Client: My target is a DUF427 domain-containing protein from Hyphomonadaceae, and my binder is a nanobody.

Target: MRRHLEPSPDHPISIESKATPVRIILAGEPVLVSRSHLELREASYPPALYLPHEEMDLSHLVPSDHSTWCPYKGEASYYHLRQADGTMVENAVWTYETPFPAVASIKNALAVYPDRVDAIQVG

Starting design: EVQLVESGGGLVQPGGSLRLSCVGSGRFSSTYSVGWYRQAPGQEPEFLARIYIDGITKYADSVKGRFTISRDLAKSTVYLQMDYLKPEDTAVYYCNALGFLPHEEAWGQGTQVTVSS

Predicted structure:
């Protein structure tokens, strides 16, 4: 049974736009590059960086049939990351295509698991 | 999404005990906060207990003192020990997992618990 919850003092969510570029490095190559990002802070979790997809070369992304549900953000869709040699890092990238209104600004922005890439370079 | 399988439900007399198990895939019990909920027909789901990643537990007032949540990290399993069961404990019991990156929630299929004389 999937729940829909609103952010609250017990589970706060904030999103800050930042003009700082972000580069995702995999196997020595920048596979995702954005001129700006959104920094999402949720509860006591580490911040998550969301990269606006409209500025980026998406050729390294392969759609996945994997999905997850966040009761505060909605359904997340996933992509694999394809390396230059054709190997894939499974489900390394997530996105919310229809996020709940409280987090509408992250719609279609891409977030990456830090432990599934070689580096996330900010700045 | 993480796969959860509940077991241990069944028919029990008032005053009896049951232990529910929730087995998850992968590194489930060390990377997810795991809780138990129950739902009787026509009712909203009721929170019962949760064990957090750091091992801290929380209980609903309605079950405090009768229910105990625990985990076995080696077996990737979370348990709900239910003692002094009453007819009003009759419900489908669901295991719930919360992840934090991204924040995600998954449910098991449920296991029926029936308490009757």
């Amino acid at each position: 049974m999937r729940r829909h919850l609103e952010p609250s003092p017990d589970h706060p969510i904030s999103i800050e736009s930042k003009a700082t570029p972000v580069r995702i490095i995999l196997a020595g190559e920048p596979v995702l590059v954005s001129r700006s990002h959104l920094e999402l802070r949720e509860a006591s979790y580490p911040p998550a960086l969301y990269l606006p997809h409209e500025e980026m070369d998406l050729s390294h992304l392969v759609p996945s049939d994997h999905s997850t549900w966040c009761p505060y953000k909605g359904e997340a869709s996933y992509y694999h990351l394809r390396q230059a040699d054709g190997t894939m890092v499974e489900n390394a990238v997530w996105t919310y295509e229809t996020p709940f209104p409280a987090v509408a600004s992250i719609k279609n922005a891409l977030a990456v698991y830090p432990d599934r890439v070689d580096a996330i370079q900010v700045g | 999404e993480v796969q959860l399988v509940e077991s241990g439900g069944g028919l029990v007399q008032p005053g009896g005990s049951l232990r529910l198990s929730c087995v998850g895939s992968g590194r489930f019990s060390s990377t997810y906060s795991v809780g138990w909920y129950r739902q009787a027909p026509g009712q909203e789901p009721e929170f019962l207990a949760r064990i957090y990643i750091d091992g801290i537990t929380k209980y609903a007032d309605s079950v405090k003192g009768r229910f105990t949540i625990s985990r076995d990290l080696a077996k990737s399993t979370v348990y709900l020990q239910m003692d002094y069961l009453k007819p009003e404990d009759t419900a489908v019991y669901y295991c719930n997992a919360l992840g934090f990156l991204p924040h995600e929630e998954a449910w098991g299929q449920g296991t029926q618990v029936t308490v009757s004389s």

How does it sit?

Consultant: Mostly on its CDR3 loop. Numbering each chain sequentially, binder Phe100 rests against target Tyr45 and Pro46, Leu101 and Pro102 against target Trp94, and His103 among target Glu42, Tyr45, Cys70, Pro71 and Tyr72. The nanobody's framework also touches the target's N-terminus. All structures and outcomes here are computed predictions, not laboratory measurements.

Client: What about changing the binder's arginine 27 to lysine?

Consultant: Predicted binding is about the same, so we keep the start as the working design. In CDR1, Arg27 lies near the like-charged target Arg116. Lysine remains positive and makes no lasting contact.

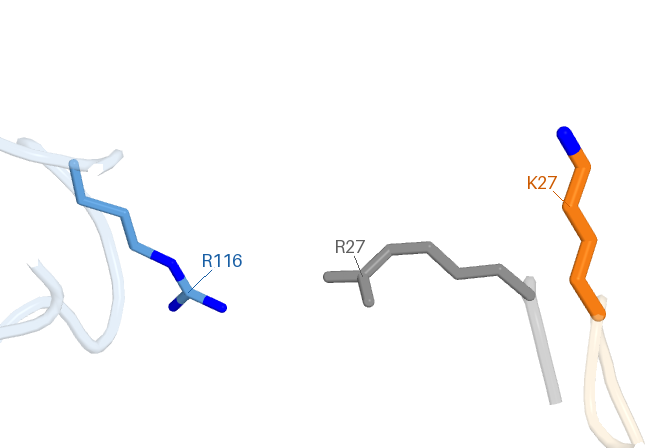
Arginine 27 to lysine near target Arg116, with the old side chain gray, the new one orange and target residues blue. Only one of the repeated predictions is pictured each time, with dashes for its possible hydrogen bonds; only those that persist from model to model count as bonds in the text.

Client: And phenylalanine 100 to asparagine, with proline 102 to aspartate?

Consultant: That is expected to be a weaker binder, with no reliable placement on the target. Phe100 covers target Tyr45 and Pro46, and Pro102 meets target Trp94 and Tyr113. Polar replacements probably suit these rings poorly, though either could be responsible.

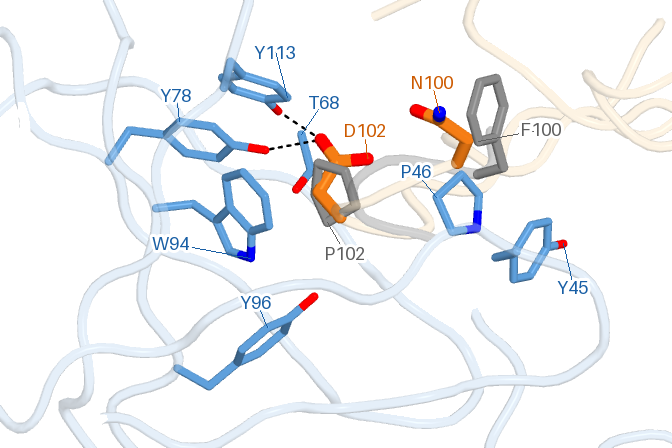
Phenylalanine 100 to asparagine and proline 102 to aspartate, with target Tyr45, Pro46, Trp94 and Tyr113.

Client: Suppose phenylalanine 100 goes to leucine and proline 102 to lysine?

Consultant: Again we expect a weaker binder, and its position is uncertain. Leucine stays hydrophobic, while lysine brings charge and flexibility beside target Trp94 and Tyr113, but their effects can't be separated.

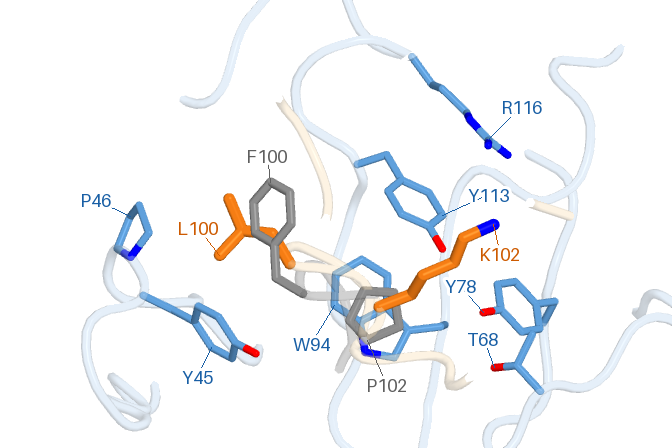
Phenylalanine 100 to leucine and proline 102 to lysine, with target Tyr45, Pro46, Trp94 and Tyr113.

Client: Leucine 101 to valine?

Consultant: The prediction is a weaker binder, without a dependable pose. Leu101 leans on target Trp94, and valine, which branches closer to the backbone, may not reach as well.

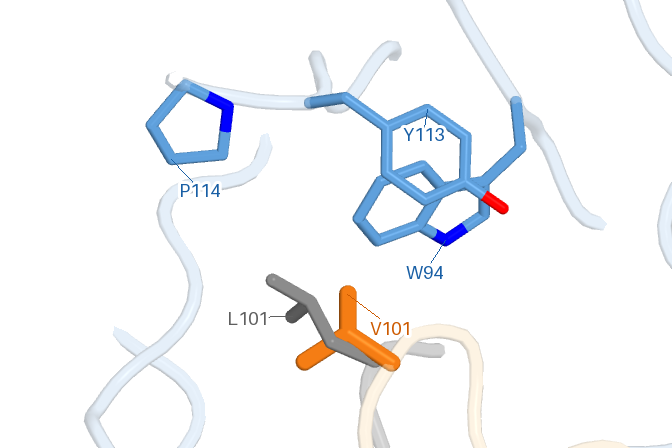
Leucine 101 to valine, beside target Trp94.

Client: How does glutamate 105 to tryptophan fare?

Consultant: It is expected to be a weaker binder. This CDR3 glutamate forms a salt bridge with target Arg3, pairs its backbone with target Trp69 and touches Pro71. Tryptophan cannot supply the charge, which may be why no clear pose emerges.

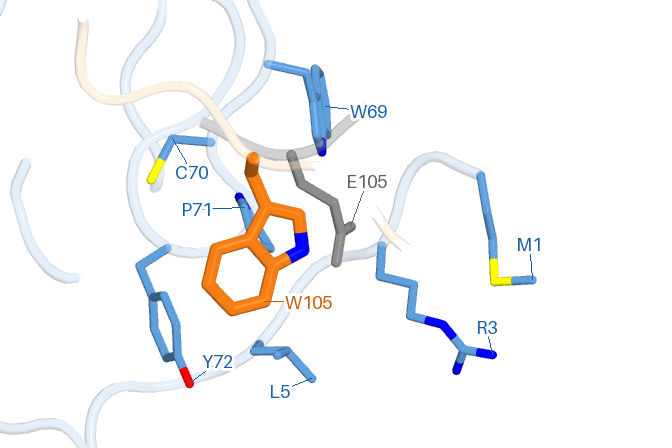
Glutamate 105 to tryptophan, with target Arg3, Trp69 and Pro71.

Client: What about isoleucine 53 to proline, in CDR2?

Consultant: That is expected to be a stronger binder and becomes the working design. Ile53 has no stable contact, whereas proline sits against target Tyr45. The nanobody shifts, letting its Ser33 hydrogen-bond to that tyrosine, while its His103 leaves target Pro71 and Tyr72. Proline's compact ring plausibly suits the aromatic surface.

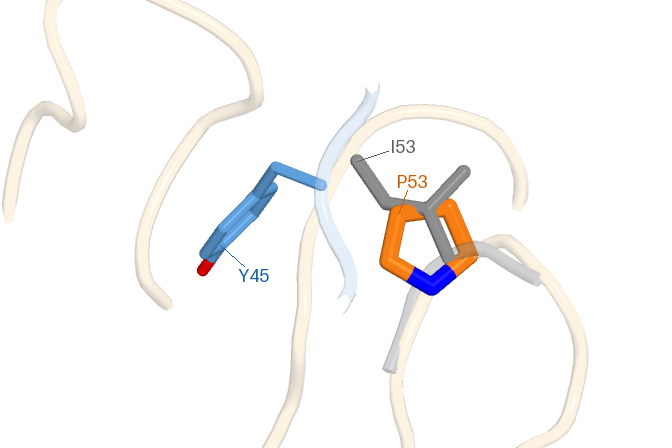
Isoleucine 53 to proline at target Tyr45, with the old binder laid onto the new pose.

Client: From there, phenylalanine 100 to valine?

Consultant: A much weaker binder is expected, with no trustworthy pose. Phe100 now rests on target Pro46, and in this setting the smaller valine may leave too little contact.

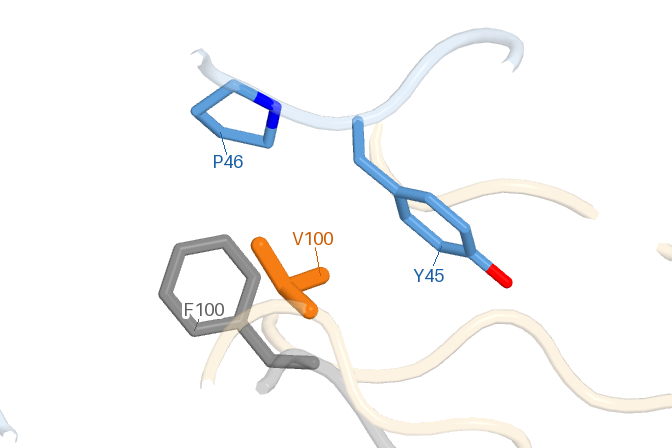
Phenylalanine 100 to valine, with target Tyr45 and Pro46.

Client: And phenylalanine 100 to valine together with histidine 103 to tryptophan?

Consultant: The pair is expected to make a stronger binder, so both join the working design. The pose shifts, and Val100 lies against target Glu42 and Tyr45. Trp103 gives up histidine's hydrogen bonds to target Glu42 and Lys73 but spreads across Cys70, Pro71 and Tyr72. Since valine alone does badly, tryptophan's broad ring appears to make the difference, although we have no prediction for it without valine.

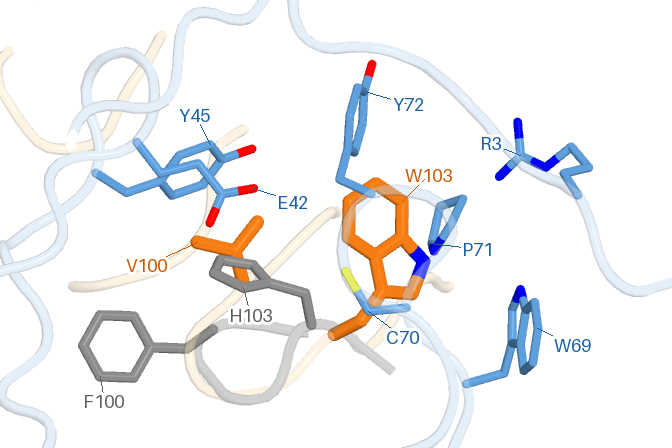
Phenylalanine 100 to valine and histidine 103 to tryptophan, with target Glu42, Tyr45, Cys70, Pro71 and Tyr72.

Client: Proline 102 to isoleucine?

Consultant: We expect a far weaker binder that doesn't settle into a clear position. Pro102 nestles against target Trp94 and Tyr113. Isoleucine is also hydrophobic, so proline's shape or its restraint of the loop probably matters.

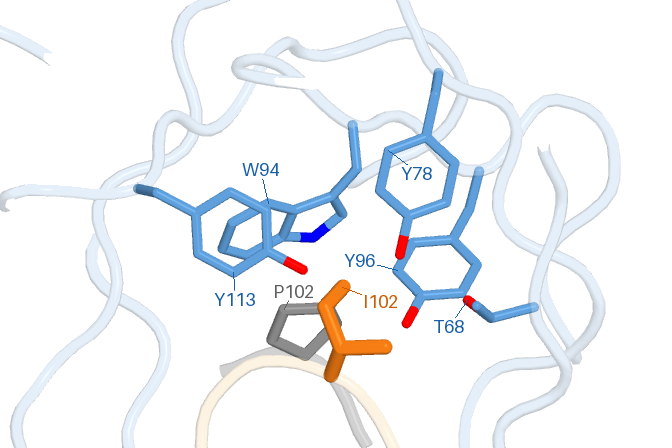
Proline 102 to isoleucine, with target Tyr78, Trp94 and Tyr113.

Client: What of arginine 27 to serine with tryptophan 103 to valine?

Consultant: This design is expected to be a much weaker binder, and its placement is unreliable. Arg27 has no persistent contact at this stage, while Trp103 covers target Cys70, Pro71 and Tyr72. Losing the large ring is the likelier cause, though it isn't isolated.

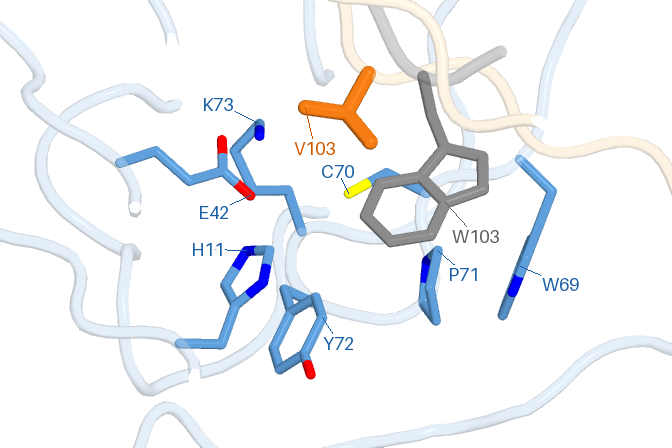
Tryptophan 103 to valine, from the design that also changes arginine 27 to serine, with target Cys70, Pro71 and Tyr72.

Client: Leucine 101 to asparagine?

Consultant: The prediction is a stronger binder, and we carry it forward. Leucine touches target Pro46 and Ala48. Asparagine keeps Ala48, reaches Trp94 and hydrogen-bonds to target Glu42, Tyr50 and Lys73. Its small amide can both donate and accept hydrogen bonds, which seems to suit this polar cluster. Binder Glu104 also gains a hydrogen bond to target Tyr113, while two elsewhere are lost.

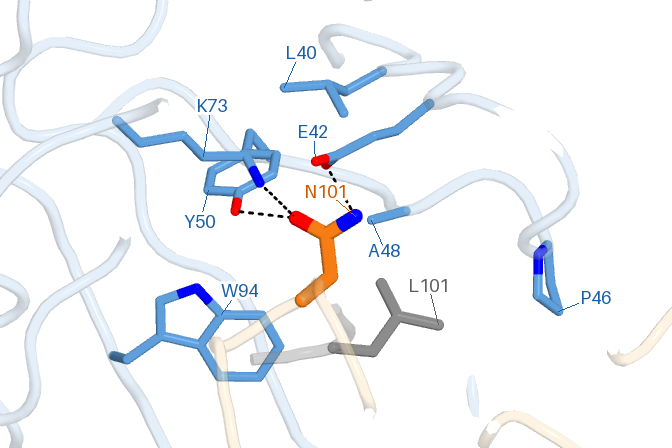
Leucine 101 to asparagine, with target Glu42, Ala48, Tyr50, Lys73 and Trp94.

Client: Tryptophan 103 to arginine?

Consultant: A far weaker binder is expected. Arginine forms a salt bridge with target Glu42, but it abandons Pro71 and Tyr72, and the nanobody shifts. The charge pair apparently cannot replace tryptophan's broad packing.

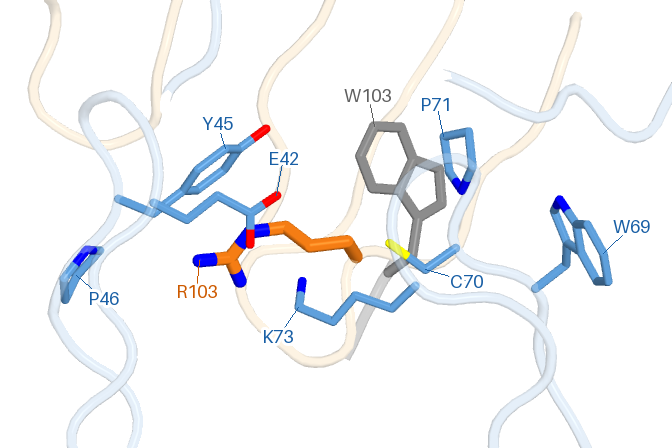
Tryptophan 103 to arginine, with target Glu42, Tyr45, Cys70 and Pro71.

Client: How about proline 53 to leucine, with isoleucine 56 to valine?

Consultant: Together they are expected to give a much weaker binder, lacking a convincing pose. In CDR2, Pro53 fits against target Tyr45 and Pro46, while Ile56 only grazes target Ser44. That points toward the loss of proline without proving it.

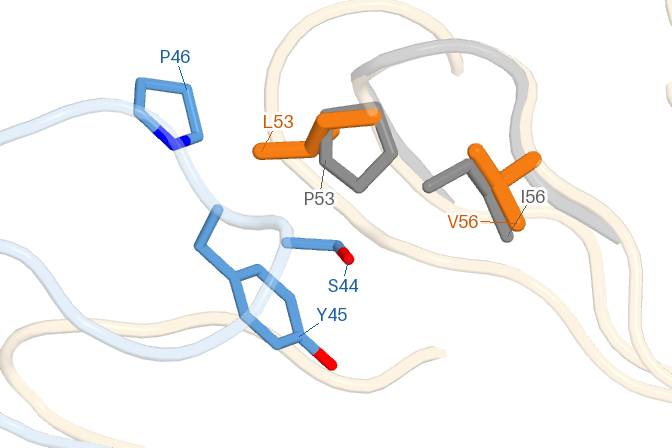
Proline 53 to leucine and isoleucine 56 to valine near target Ser44, Tyr45 and Pro46, with the variant laid onto the earlier pose.

Client: Glycine 99 to leucine?

Consultant: This is expected to be a stronger binder and becomes the working design. Glycine makes no regular contact, leucine just brushes target Tyr113, and binder Lys58 regains a hydrogen bond to the backbone of target Asp10. Those contacts hardly explain the gain, though replacing glycine may steady CDR3.

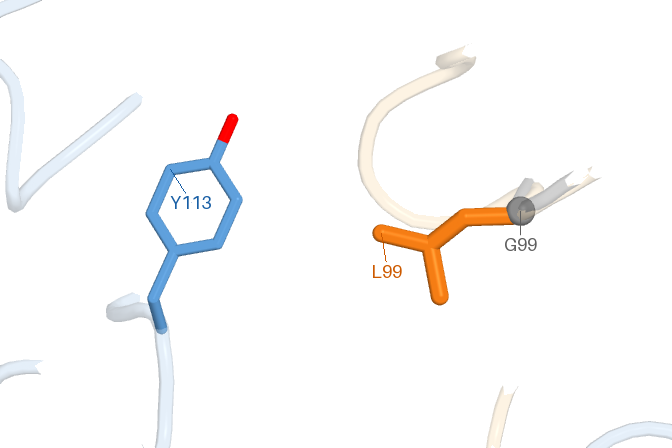
Glycine 99 to leucine, near target Tyr113.

Client: Asparagine 101 to tyrosine?

Consultant: Here we expect a much weaker binder. Tyrosine still touches target Ala48 and Trp94, but it trades the hydrogen bonds to Glu42, Tyr50 and Lys73 for one to the backbone of target Pro46. It is probably too long to engage that polar cluster.

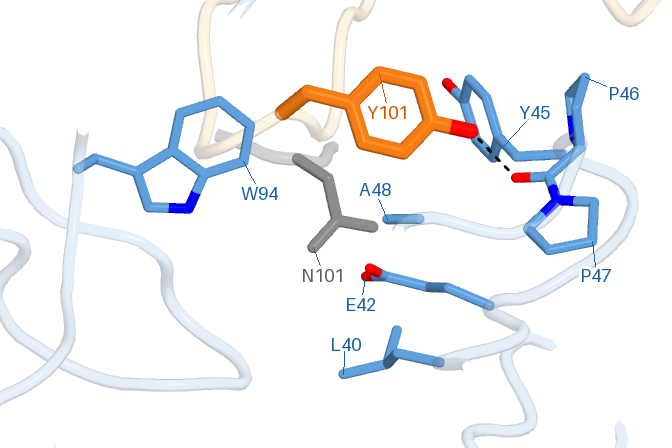
Asparagine 101 to tyrosine, with target Glu42, Pro46, Ala48 and Trp94.

Client: Proline 53 to tryptophan?

Consultant: It is expected to be a weaker binder. Tryptophan meets the same target Tyr45 and Pro46, but binder Asp54 loses target Ser44, and binder Lys58 loses its bond to target Asp10. The extra bulk may displace the rest of CDR2.

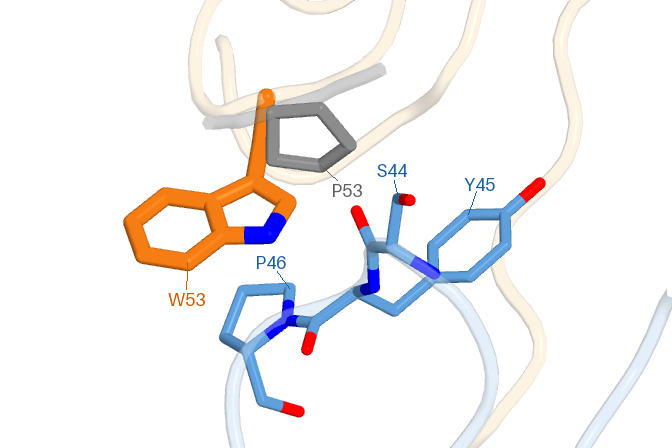
Proline 53 to tryptophan, with target Ser44, Tyr45 and Pro46.

Client: Glutamate 104 to leucine?

Consultant: Expected binding is essentially unchanged, so glutamate stays. Leucine keeps the packing on target Tyr113 without the hydrogen bond, and binder Lys58 lets go of target Asp10. Neither bond looks essential.

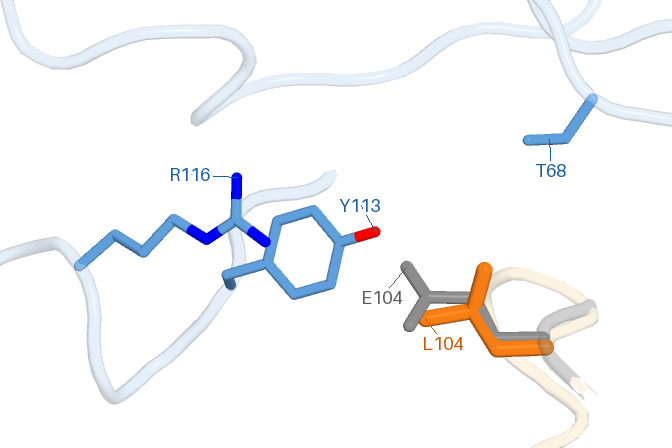
Glutamate 104 to leucine, with target Tyr113 and Arg116.

Client: Which design comes out best overall?

Consultant: The one with five substitutions: isoleucine 53 to proline, glycine 99 to leucine, phenylalanine 100 to valine, leucine 101 to asparagine and histidine 103 to tryptophan. It is expected to be a much stronger binder than the start, with a confidently predicted interface.

Final design: EVQLVESGGGLVQPGGSLRLSCVGSGRFSSTYSVGWYRQAPGQEPEFLARIYPDGITKYADSVKGRFTISRDLAKSTVYLQMDYLKPEDTAVYYCNALLVNPWEEAWGQGTQVTVSS

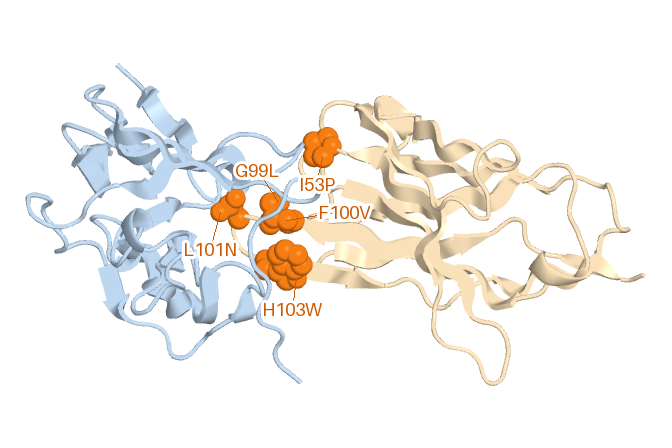
The final complex, with the target pale blue, the binder pale orange and side chains that differ from the start as orange spheres.

Client: So what does this target want from a binder?

Consultant: The predictions favor an interface carried by CDR3. They want a small polar amide at binder position 101 for target Glu42, Tyr50 and Lys73, proline at 102 against target Tyr78, Trp94 and Tyr113, and a broad aromatic ring at 103 over target Cys70, Pro71 and Tyr72. Valine at 100 is favored only alongside that tryptophan, and leucine is preferred to glycine at 99. In CDR2, a compact proline at 53 suits target Tyr45 and Pro46.

Position 104 tolerates leucine, and 27 tolerates lysine in the starting design. The predictions argue against bulk at 53, valine or tyrosine at 101, replacing Pro102, exchanging Trp103's packing for a salt bridge, and putting tryptophan in place of Glu105.